# Tuning a minibinder against a putative invertase inhibitor

The target is a putative invertase inhibitor from Telopea speciosissima, possibly a single domain of the protein.

Target sequence: MELIIENATKIGSRIKELWTDKKYGRDAKHVLQVCDEVYSNAVVDTIQAIDEFKSKDYFVASTLVDSVQTDATTCEDEFEEAGLKSPLTIEDNYFYQLTSIAITITEIVL

Starting minibinder: PDLAERARELFPEGSPLREVLLIILDRYPGNESVYRAAAHIINRGAASGKAFHARQAEVVARRALERLER

Here is the predicted structure of the unmutated complex.
């Protein structure tokens, strides 16, 4: 769970760096804003999921981790919809893998 | 709070998200964990901005229903 927070925070920082990079046009910057929003939501939801694990409410925790995973795929989806090459594909894919592990662990405990 | 009423107010009739939410709430009344999960799904799907919020919430709601049904 803590690895998910660390990665979402690092991706958010990289998004802010990319947002200030002059080589990215207006369309790419709009998509980067969406990416920043979803990873911010991912941090909030992961923190809550940790609290739910502590309370042994594994059903709610699984719902939160599912939400975190969909946040990861949204960034890639938005670049694809804009017809732009994603600069975050490696990071988004790794984050997706981390969330898949968390989902599997949650399902075993259910 | 009446989450079924809130779902009807926030999502149009025929919305797959609304239908899954209403099914979950109807089949598992009085379950606090179900209510908390449904509240999260409703809040995420109703977030202002892009339509992708509703599609994401629908995926999450379907996964939640599948877990409840097994």
């Amino acid at each position: 769970m803590e690895l998910i927070i660390e990665n979402a925070t690092k991706i958010g920082s990289r998004i802010k760096e990319l947002w200030t990079d002059k080589k990215y046009g207006r369309d790419a910057k709009h998509v980067l804003q969406v990416c920043d929003e979803v990873y911010s939501n991912a941090v909030v939801d992961t923190i809550q999921a940790i609290d739910e694990f502590k309370s042994k409410d594994y059903f709610v925790a699984s719902t939160l981790v599912d939400s975190v995973q969909t946040d990861a795929t949204t960034c890639e989806d938005e670049f694809e919809e804009a017809g732009l090459k994603s600069p975050l594909t490696i990071e988004d894919n790794y984050f997706y893998q981390l969330t898949s592990i968390a989902i599997t662990i949650t399902e075993i405990v259910l | 709070p009446d989450l079924a009423e809130r779902a009807r107010e926030l999502f149009p009739e025929g919305s797959p998200l609304r239908e899954v939410l209403l099914i979950i709430l109807d089949r598992y009344p009085g379950n606090e964990s179900v209510y908390r999960a449904a509240a999260h799904i409703i809040n995420r799907g109703a977030a202002s901005g892009k339509a992708f919020h509703a599609r994401q919430a629908e995926v999450v709601a379907r996964r939640a229903l599948e877990r409840l049904e097994r």

All structures and binding outcomes described here are computer predictions, not laboratory measurements.

## Step 1: F52H, R63Q and L68N

With F52H, R63Q and L68N, the binder was predicted to bind far worse than the starting design, which remained the baseline. Its F52 had rested against target V34, T74 and E78, R63 had formed salt bridges with target D66 and E107, and L68 had leaned on target F59. The variant could not be placed reliably, so its contacts were unknown. Losing hydrophobic surface and positive charge together may have been too costly.

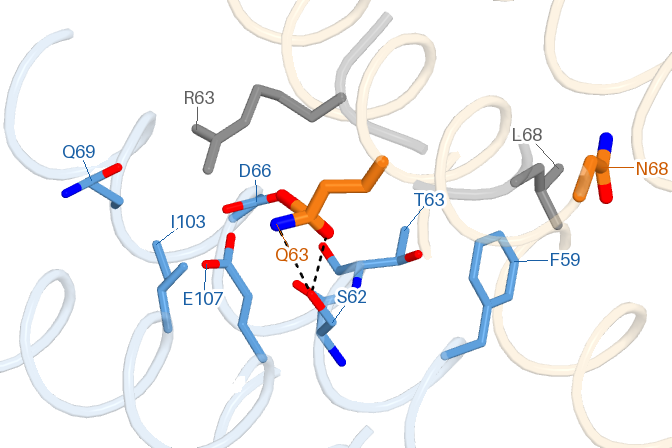
R63Q and L68N near target F59, D66 and E107, with old side chains in gray, new ones in orange and target residues in blue. These views use one predicted model apiece and draw its polar contacts as dashes; the text goes by what most predictions agree on, which may be fewer bonds.

## Step 2: S33D and R67K

The modelled interaction got weaker with S33D and R67K, and the pair was dropped. Binder S33 had hydrogen-bonded to target D57, while R67 had lain against target F59 and S62 and paired with D66 and E107. No trustworthy pose emerged. Aspartate might repel target D57, and lysine, although positive, lacks the broad guanidinium group that lets arginine bridge neighbouring acids.

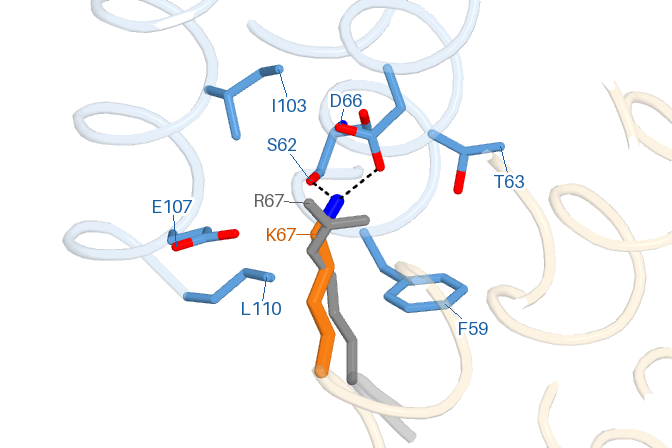
R67K shown with target F59, S62, D66 and E107.

## Step 3: I41K and Q56L

I41K and Q56L made predicted binding much worse and were discarded. Binder I41 had touched target T63, and Q56 had hydrogen-bonded to target T70 and T74. The variant's position was uncertain, but leucine's side chain cannot make such bonds, and lysine would bring a charge into a close contact. Either could have hurt.

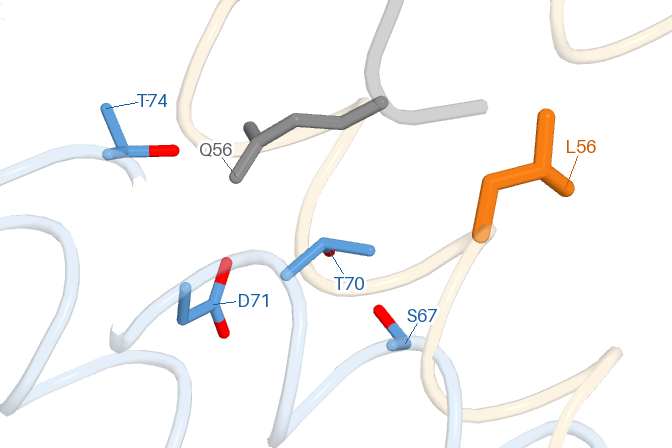
Q56L near target T70, D71 and T74, with the variant laid onto the earlier design's pose.

## Step 4: R67S and L68R

After R67S and L68R, the modelled interaction was far weaker, so the baseline stood. Both original side chains had touched target F59, and binder R67 had also reached target D66 and E107. There was no dependable structure to inspect. Serine is probably too short to reach those acids, and an arginine one position later points in a different direction on a helix.

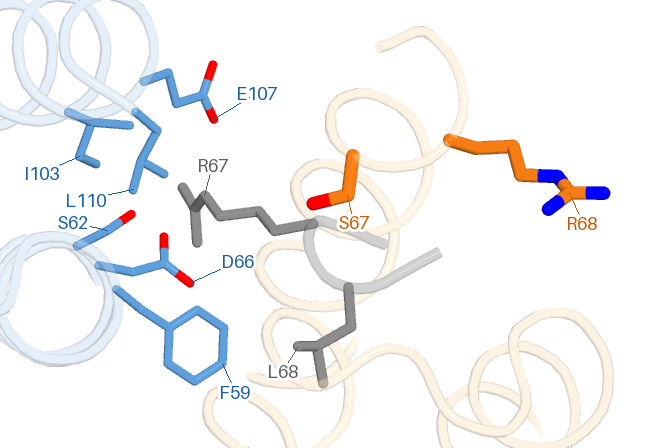
R67S and L68R beside target F59, S62, D66 and E107.

## Step 5: P1Q and H40F

The design carrying P1Q and H40F was predicted to bind better and became the baseline. Binder position 1 had no lasting contact with the target in either form. H40 had touched target L64 and S67, hydrogen-bonding to the latter. F40 gave up that bond but spread across target D45, T63, L64 and S67, suggesting that this patch rewards a broad nonpolar face.

Neighbouring contacts shifted too: binder H53 gained a hydrogen bond to target E37, while R44 lost its links to target S67 and D71. H40F was the likelier contributor, though it was not tested alone.

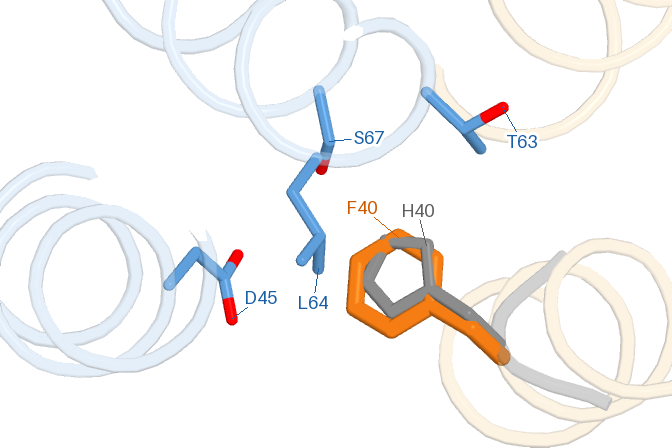
H40F against target D45, T63, L64 and S67.

## Step 6: R36P and R70Q

R36P and R70Q left predicted binding about the same and were not kept. Binder R36 had formed salt bridges with target E52 and D57, whereas P36 simply sat against target V60. Neither residue at binder position 70 engaged the target consistently. The salt bridges thus seemed dispensable here, perhaps because the new nonpolar contact compensated.

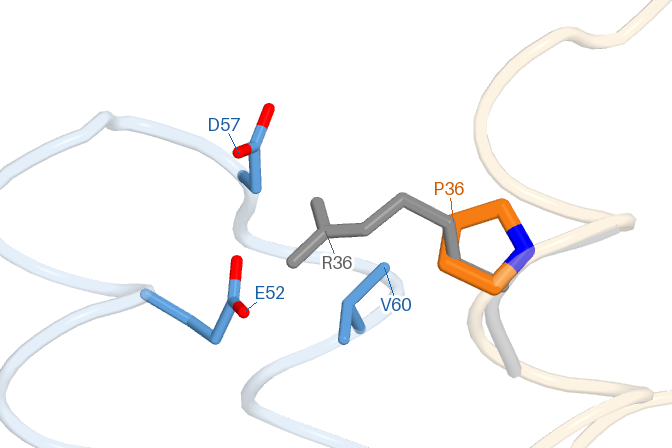
R36P next to target E52, D57 and V60.

## Step 7: V34A, S48G and H53Y

Together, V34A, S48G and H53Y strengthened the modelled interaction, and all were carried forward. Binder position 34 only grazed target F59 before and after, and position 48 lay in a loop without stable target contacts. The visible change was on the binder's fourth helix. H53 had hydrogen-bonded to target E37; Y53 kept that bond, added one to target N41 and rested against E37. Tyrosine's longer reach plausibly suited this polar patch, although the gain belonged to the swaps as a group.

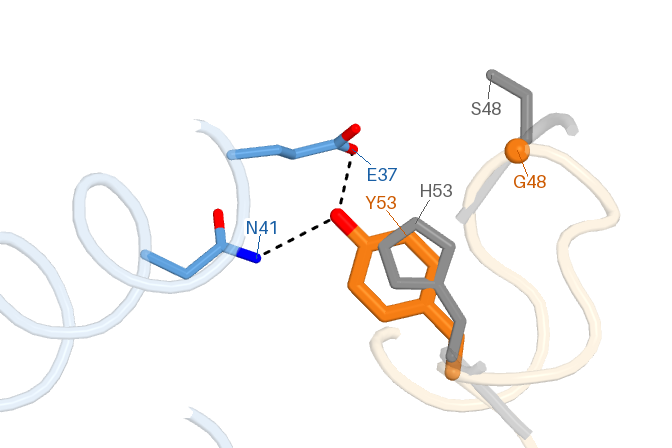
H53Y and S48G, drawn with target E37 and N41.

## Step 8: I23R and A64L

Predicted binding improved with I23R and A64L, giving a new baseline. Binder position 23, on the second helix, held no regular contact with the target. A64 had only brushed target F59 and T63, but the larger L64 settled against F59. Binder N31 also met that ring, and S33 exchanged its hydrogen bond to target D57 for bonds to the backbone of F59 and V60. Fuller burial of target F59 was a reasonable explanation.

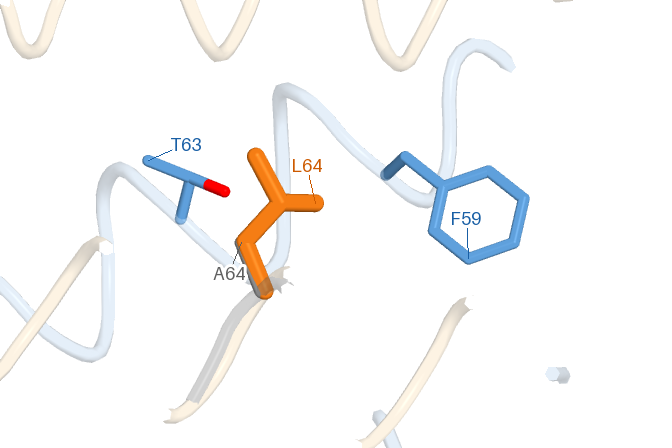
A64L alongside target F59 and T63.

## Step 9: S33V and F52I

S33V with F52I was predicted to bind much worse and was set aside. Binder V33 still touched target F59, but the hydrogen bonds that S33 had made to the target backbone were gone. F52 had spanned target V34, V38 and T74, whereas I52 reached only T74. Binder N31 and L64 also lost touch with target F59. Both new residues were hydrophobic, yet valine lacked a hydroxyl and isoleucine apparently lacked the ring's reach.

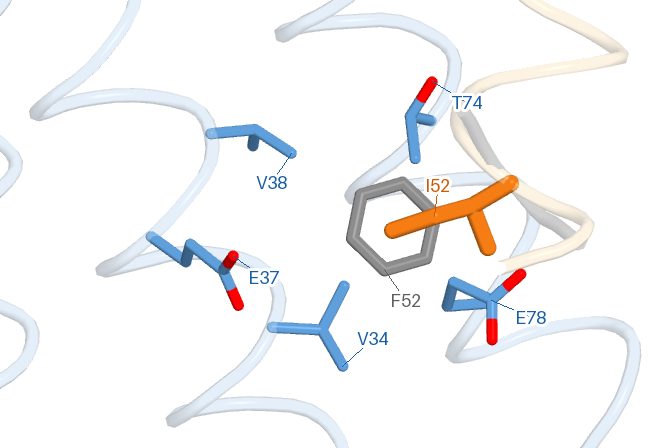
F52I shown with target V34, V38 and T74.

## Step 10: A37V and R67F

The swaps A37V and R67F sharply weakened the modelled interaction, and neither was retained. Binder A37 had fitted against target V60 and T63. R67 had touched target F59, S62 and L110 while forming salt bridges with D66 and E107. The model found no convincing placement for the variant. Valine may have crowded a tight spot, and phenylalanine could not supply arginine's charge.

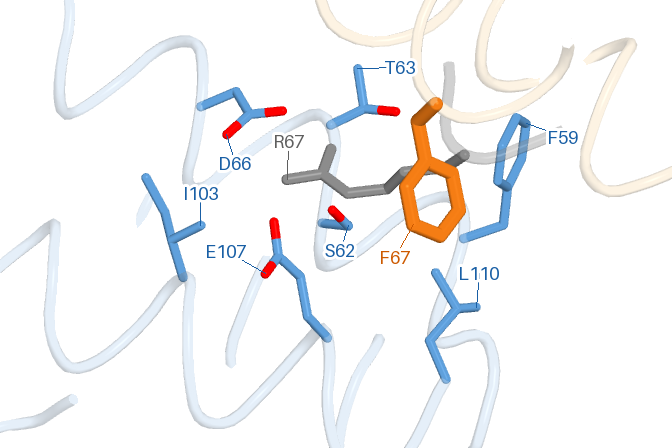
R67F among target F59, S62, D66, E107 and L110.

## Step 11: Y53N and V59N

With Y53N and V59N, the binder was expected to bind far worse, leaving the baseline unchanged. Binder Y53 had bonded to target E37 and N41, and V59 had rested on target T70. Neither asparagine kept a persistent contact, and nearby F52 slipped off target V34 and V38. Asparagine can form hydrogen bonds, but it was probably too short to replace tyrosine and too polar to replace valine.

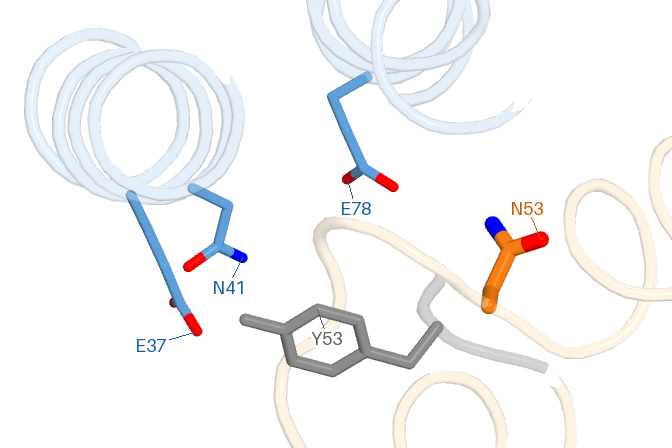
Y53N near target E37 and N41.

## Step 12: K50L and E66A

K50L and E66A produced a stronger modelled interaction and joined the baseline. Binder K50, in a loop, had formed a salt bridge with target E37, while L50 made no lasting contact. Binder position 66 had none before or after. The contacts did not explain the improvement, though it suggested that this salt bridge was expendable.

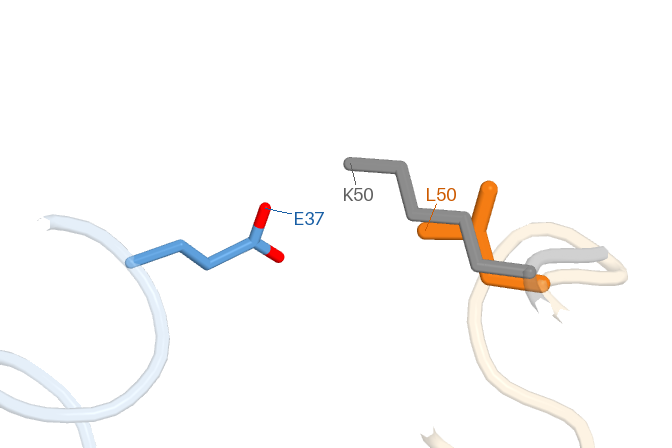
K50L and target E37.

## Step 13: R36K and L68F

The variant with R36K and L68F was predicted to bind far worse and was dropped. Locally, little changed: binder K36 kept the salt bridges to target E52 and D57 and the contact with V60, and F68 touched target F59 as leucine had. However, binder N31 and S33 lost their hold on target F59, including the hydrogen bond from S33 to its backbone. The bulkier F68 may have disturbed the fit around that ring, but its effect could not be separated from that of K36.

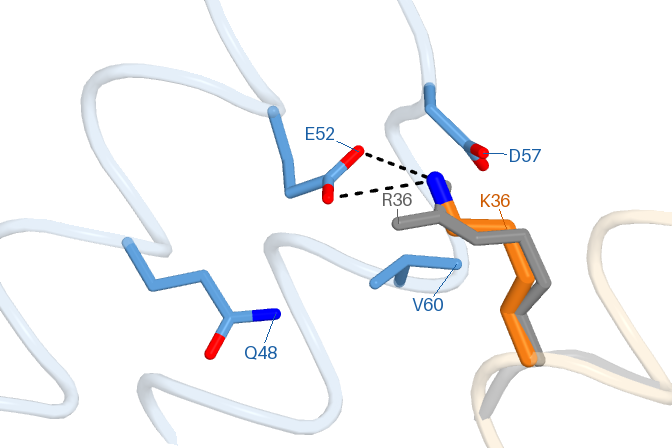
R36K with target E52, D57 and V60.

## Step 14: E19R, F52A and V60I

Combining E19R, F52A and V60I weakened the modelled interaction, so the baseline stayed. Binder position 19 made no sustained target contact, and I60 touched target T63, D66 and S67 just as valine had. A52 merely skimmed target T74 and E78, giving up the phenylalanine's coverage of V34 and V38. Binder Q56 also lost its hydrogen bond to target T74. Removal of the ring was the most evident suspect.

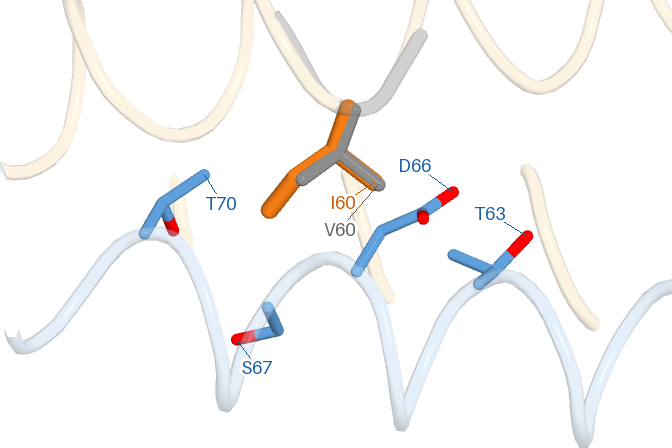
V60I beside target T63, D66 and S67.

## Step 15: R36E and F40I

Predicted binding fell steeply with R36E and F40I, which were both discarded. Binder E36 still touched target V60 but put a negative charge near target E52 and D57, where arginine had formed salt bridges. Proline had been tolerated here in step 6, so repulsion was a likelier problem than the missing bridges. Meanwhile, binder I40 reached only target L64, losing the ring's contacts with D45, T63 and S67. Binder S33 also lost its bonds to the target backbone.

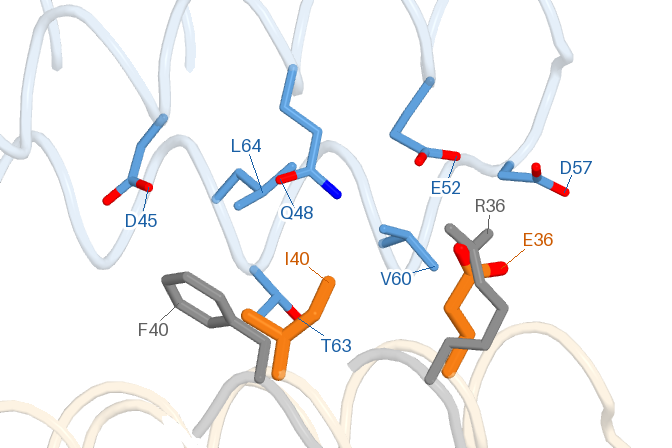
R36E and F40I with target D45, E52, D57, T63 and L64.

## Step 16: F40M and Q56M

F40M and Q56M gave a far weaker modelled interaction and were not adopted. Binder F40 had covered the patch around target T63 and L64, and Q56 had hydrogen-bonded to target T70, D71 and T74. The variant's pose was too uncertain to interpret. Flexible methionine offers neither a flat ring nor an amide, so it may have served poorly at either site.

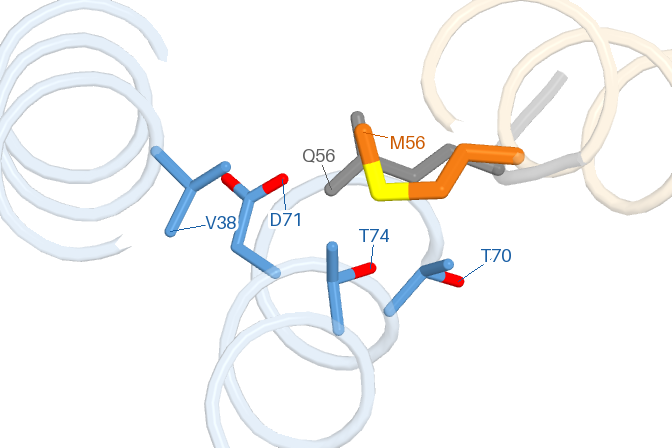
Q56M near target T70, D71 and T74.

## Step 17: E5A, A38V and V60I

With E5A, A38V and V60I, the binder was predicted to bind better, and the swaps were kept. Binder positions 5 and 38 had no stable target contacts in either form. I60 again met target T63, D66 and S67, like valine before it. Elsewhere, binder S33 gained a hydrogen bond to the backbone of target D57, and R44 regained its bond to target S67.

Isoleucine may have filled its site more snugly, or the other swaps may have adjusted the binder's fold. V60I had also appeared in the unsuccessful step 14, a reminder that a combined result cannot be assigned to each swap within it.

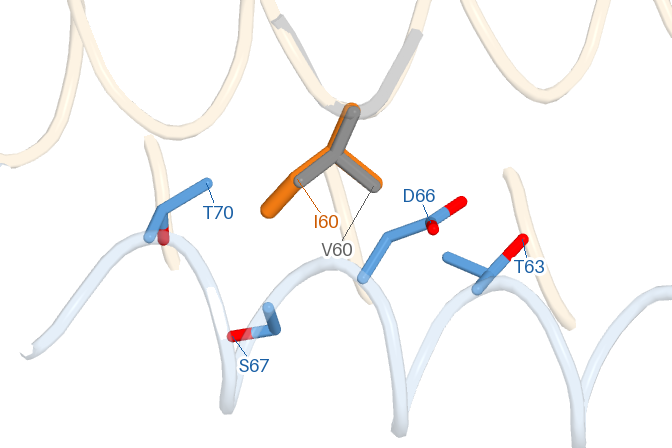
V60I against target T63, D66, S67 and T70.

## The resulting design

The best design overall came from step 17 and carried the swaps from steps 5, 7, 8, 12 and 17. It was predicted to bind far better than the start, with a confidently modelled interface.

Final minibinder: QDLAARARELFPEGSPLREVLLRILDRYPGNESAYRAVAFIINRGAAGGLAFYARQAEVIARRLLARLER

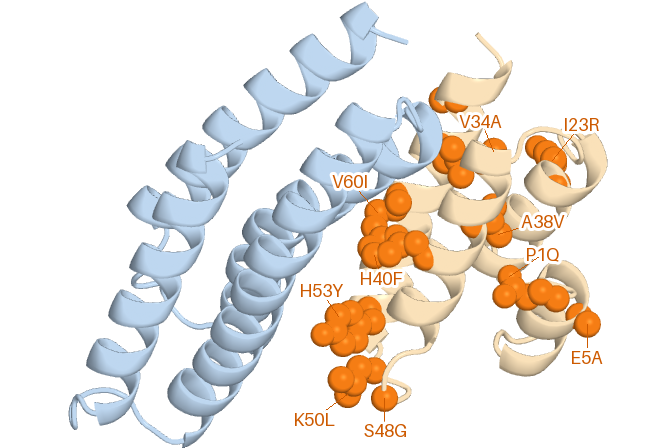
The whole final complex, with the target in pale blue, the binder in pale orange and side chains that differ from the start as orange spheres.

## What this target wants

The predictions favor a binder whose third and fourth helices combine well-fitted hydrophobic groups with polar and positive side chains. Because swaps came in groups, each preference is an inference.

Aromatic rings are favored at binder position 40, over target T63 and L64, and at 52, over target V34 and V38. Tyrosine at 53 reaches target E37 and N41. Leucines at binder positions 64 and 68 enclose target F59, while A37, I41, V59 and I60 line the target helix around T63 and T70.

The favored polar residues are serine at binder position 33, for the target backbone around F59, and glutamine at 56, for target T70, D71 and T74. Arginine suits binder position 67, facing target D66 and E107, and R44, R55 and R63 meet further acids. The salt bridges from binder positions 36 and 50 appear less important.

The predictions argue against placing acids near target E52 and D57, replacing the aromatic rings with smaller or flexible groups, and stripping the hydrogen-bonding groups from binder positions 33 and 56. Extra bulk also calls for care: it accompanied a predicted gain at binder position 64, but large losses at 37 and 68.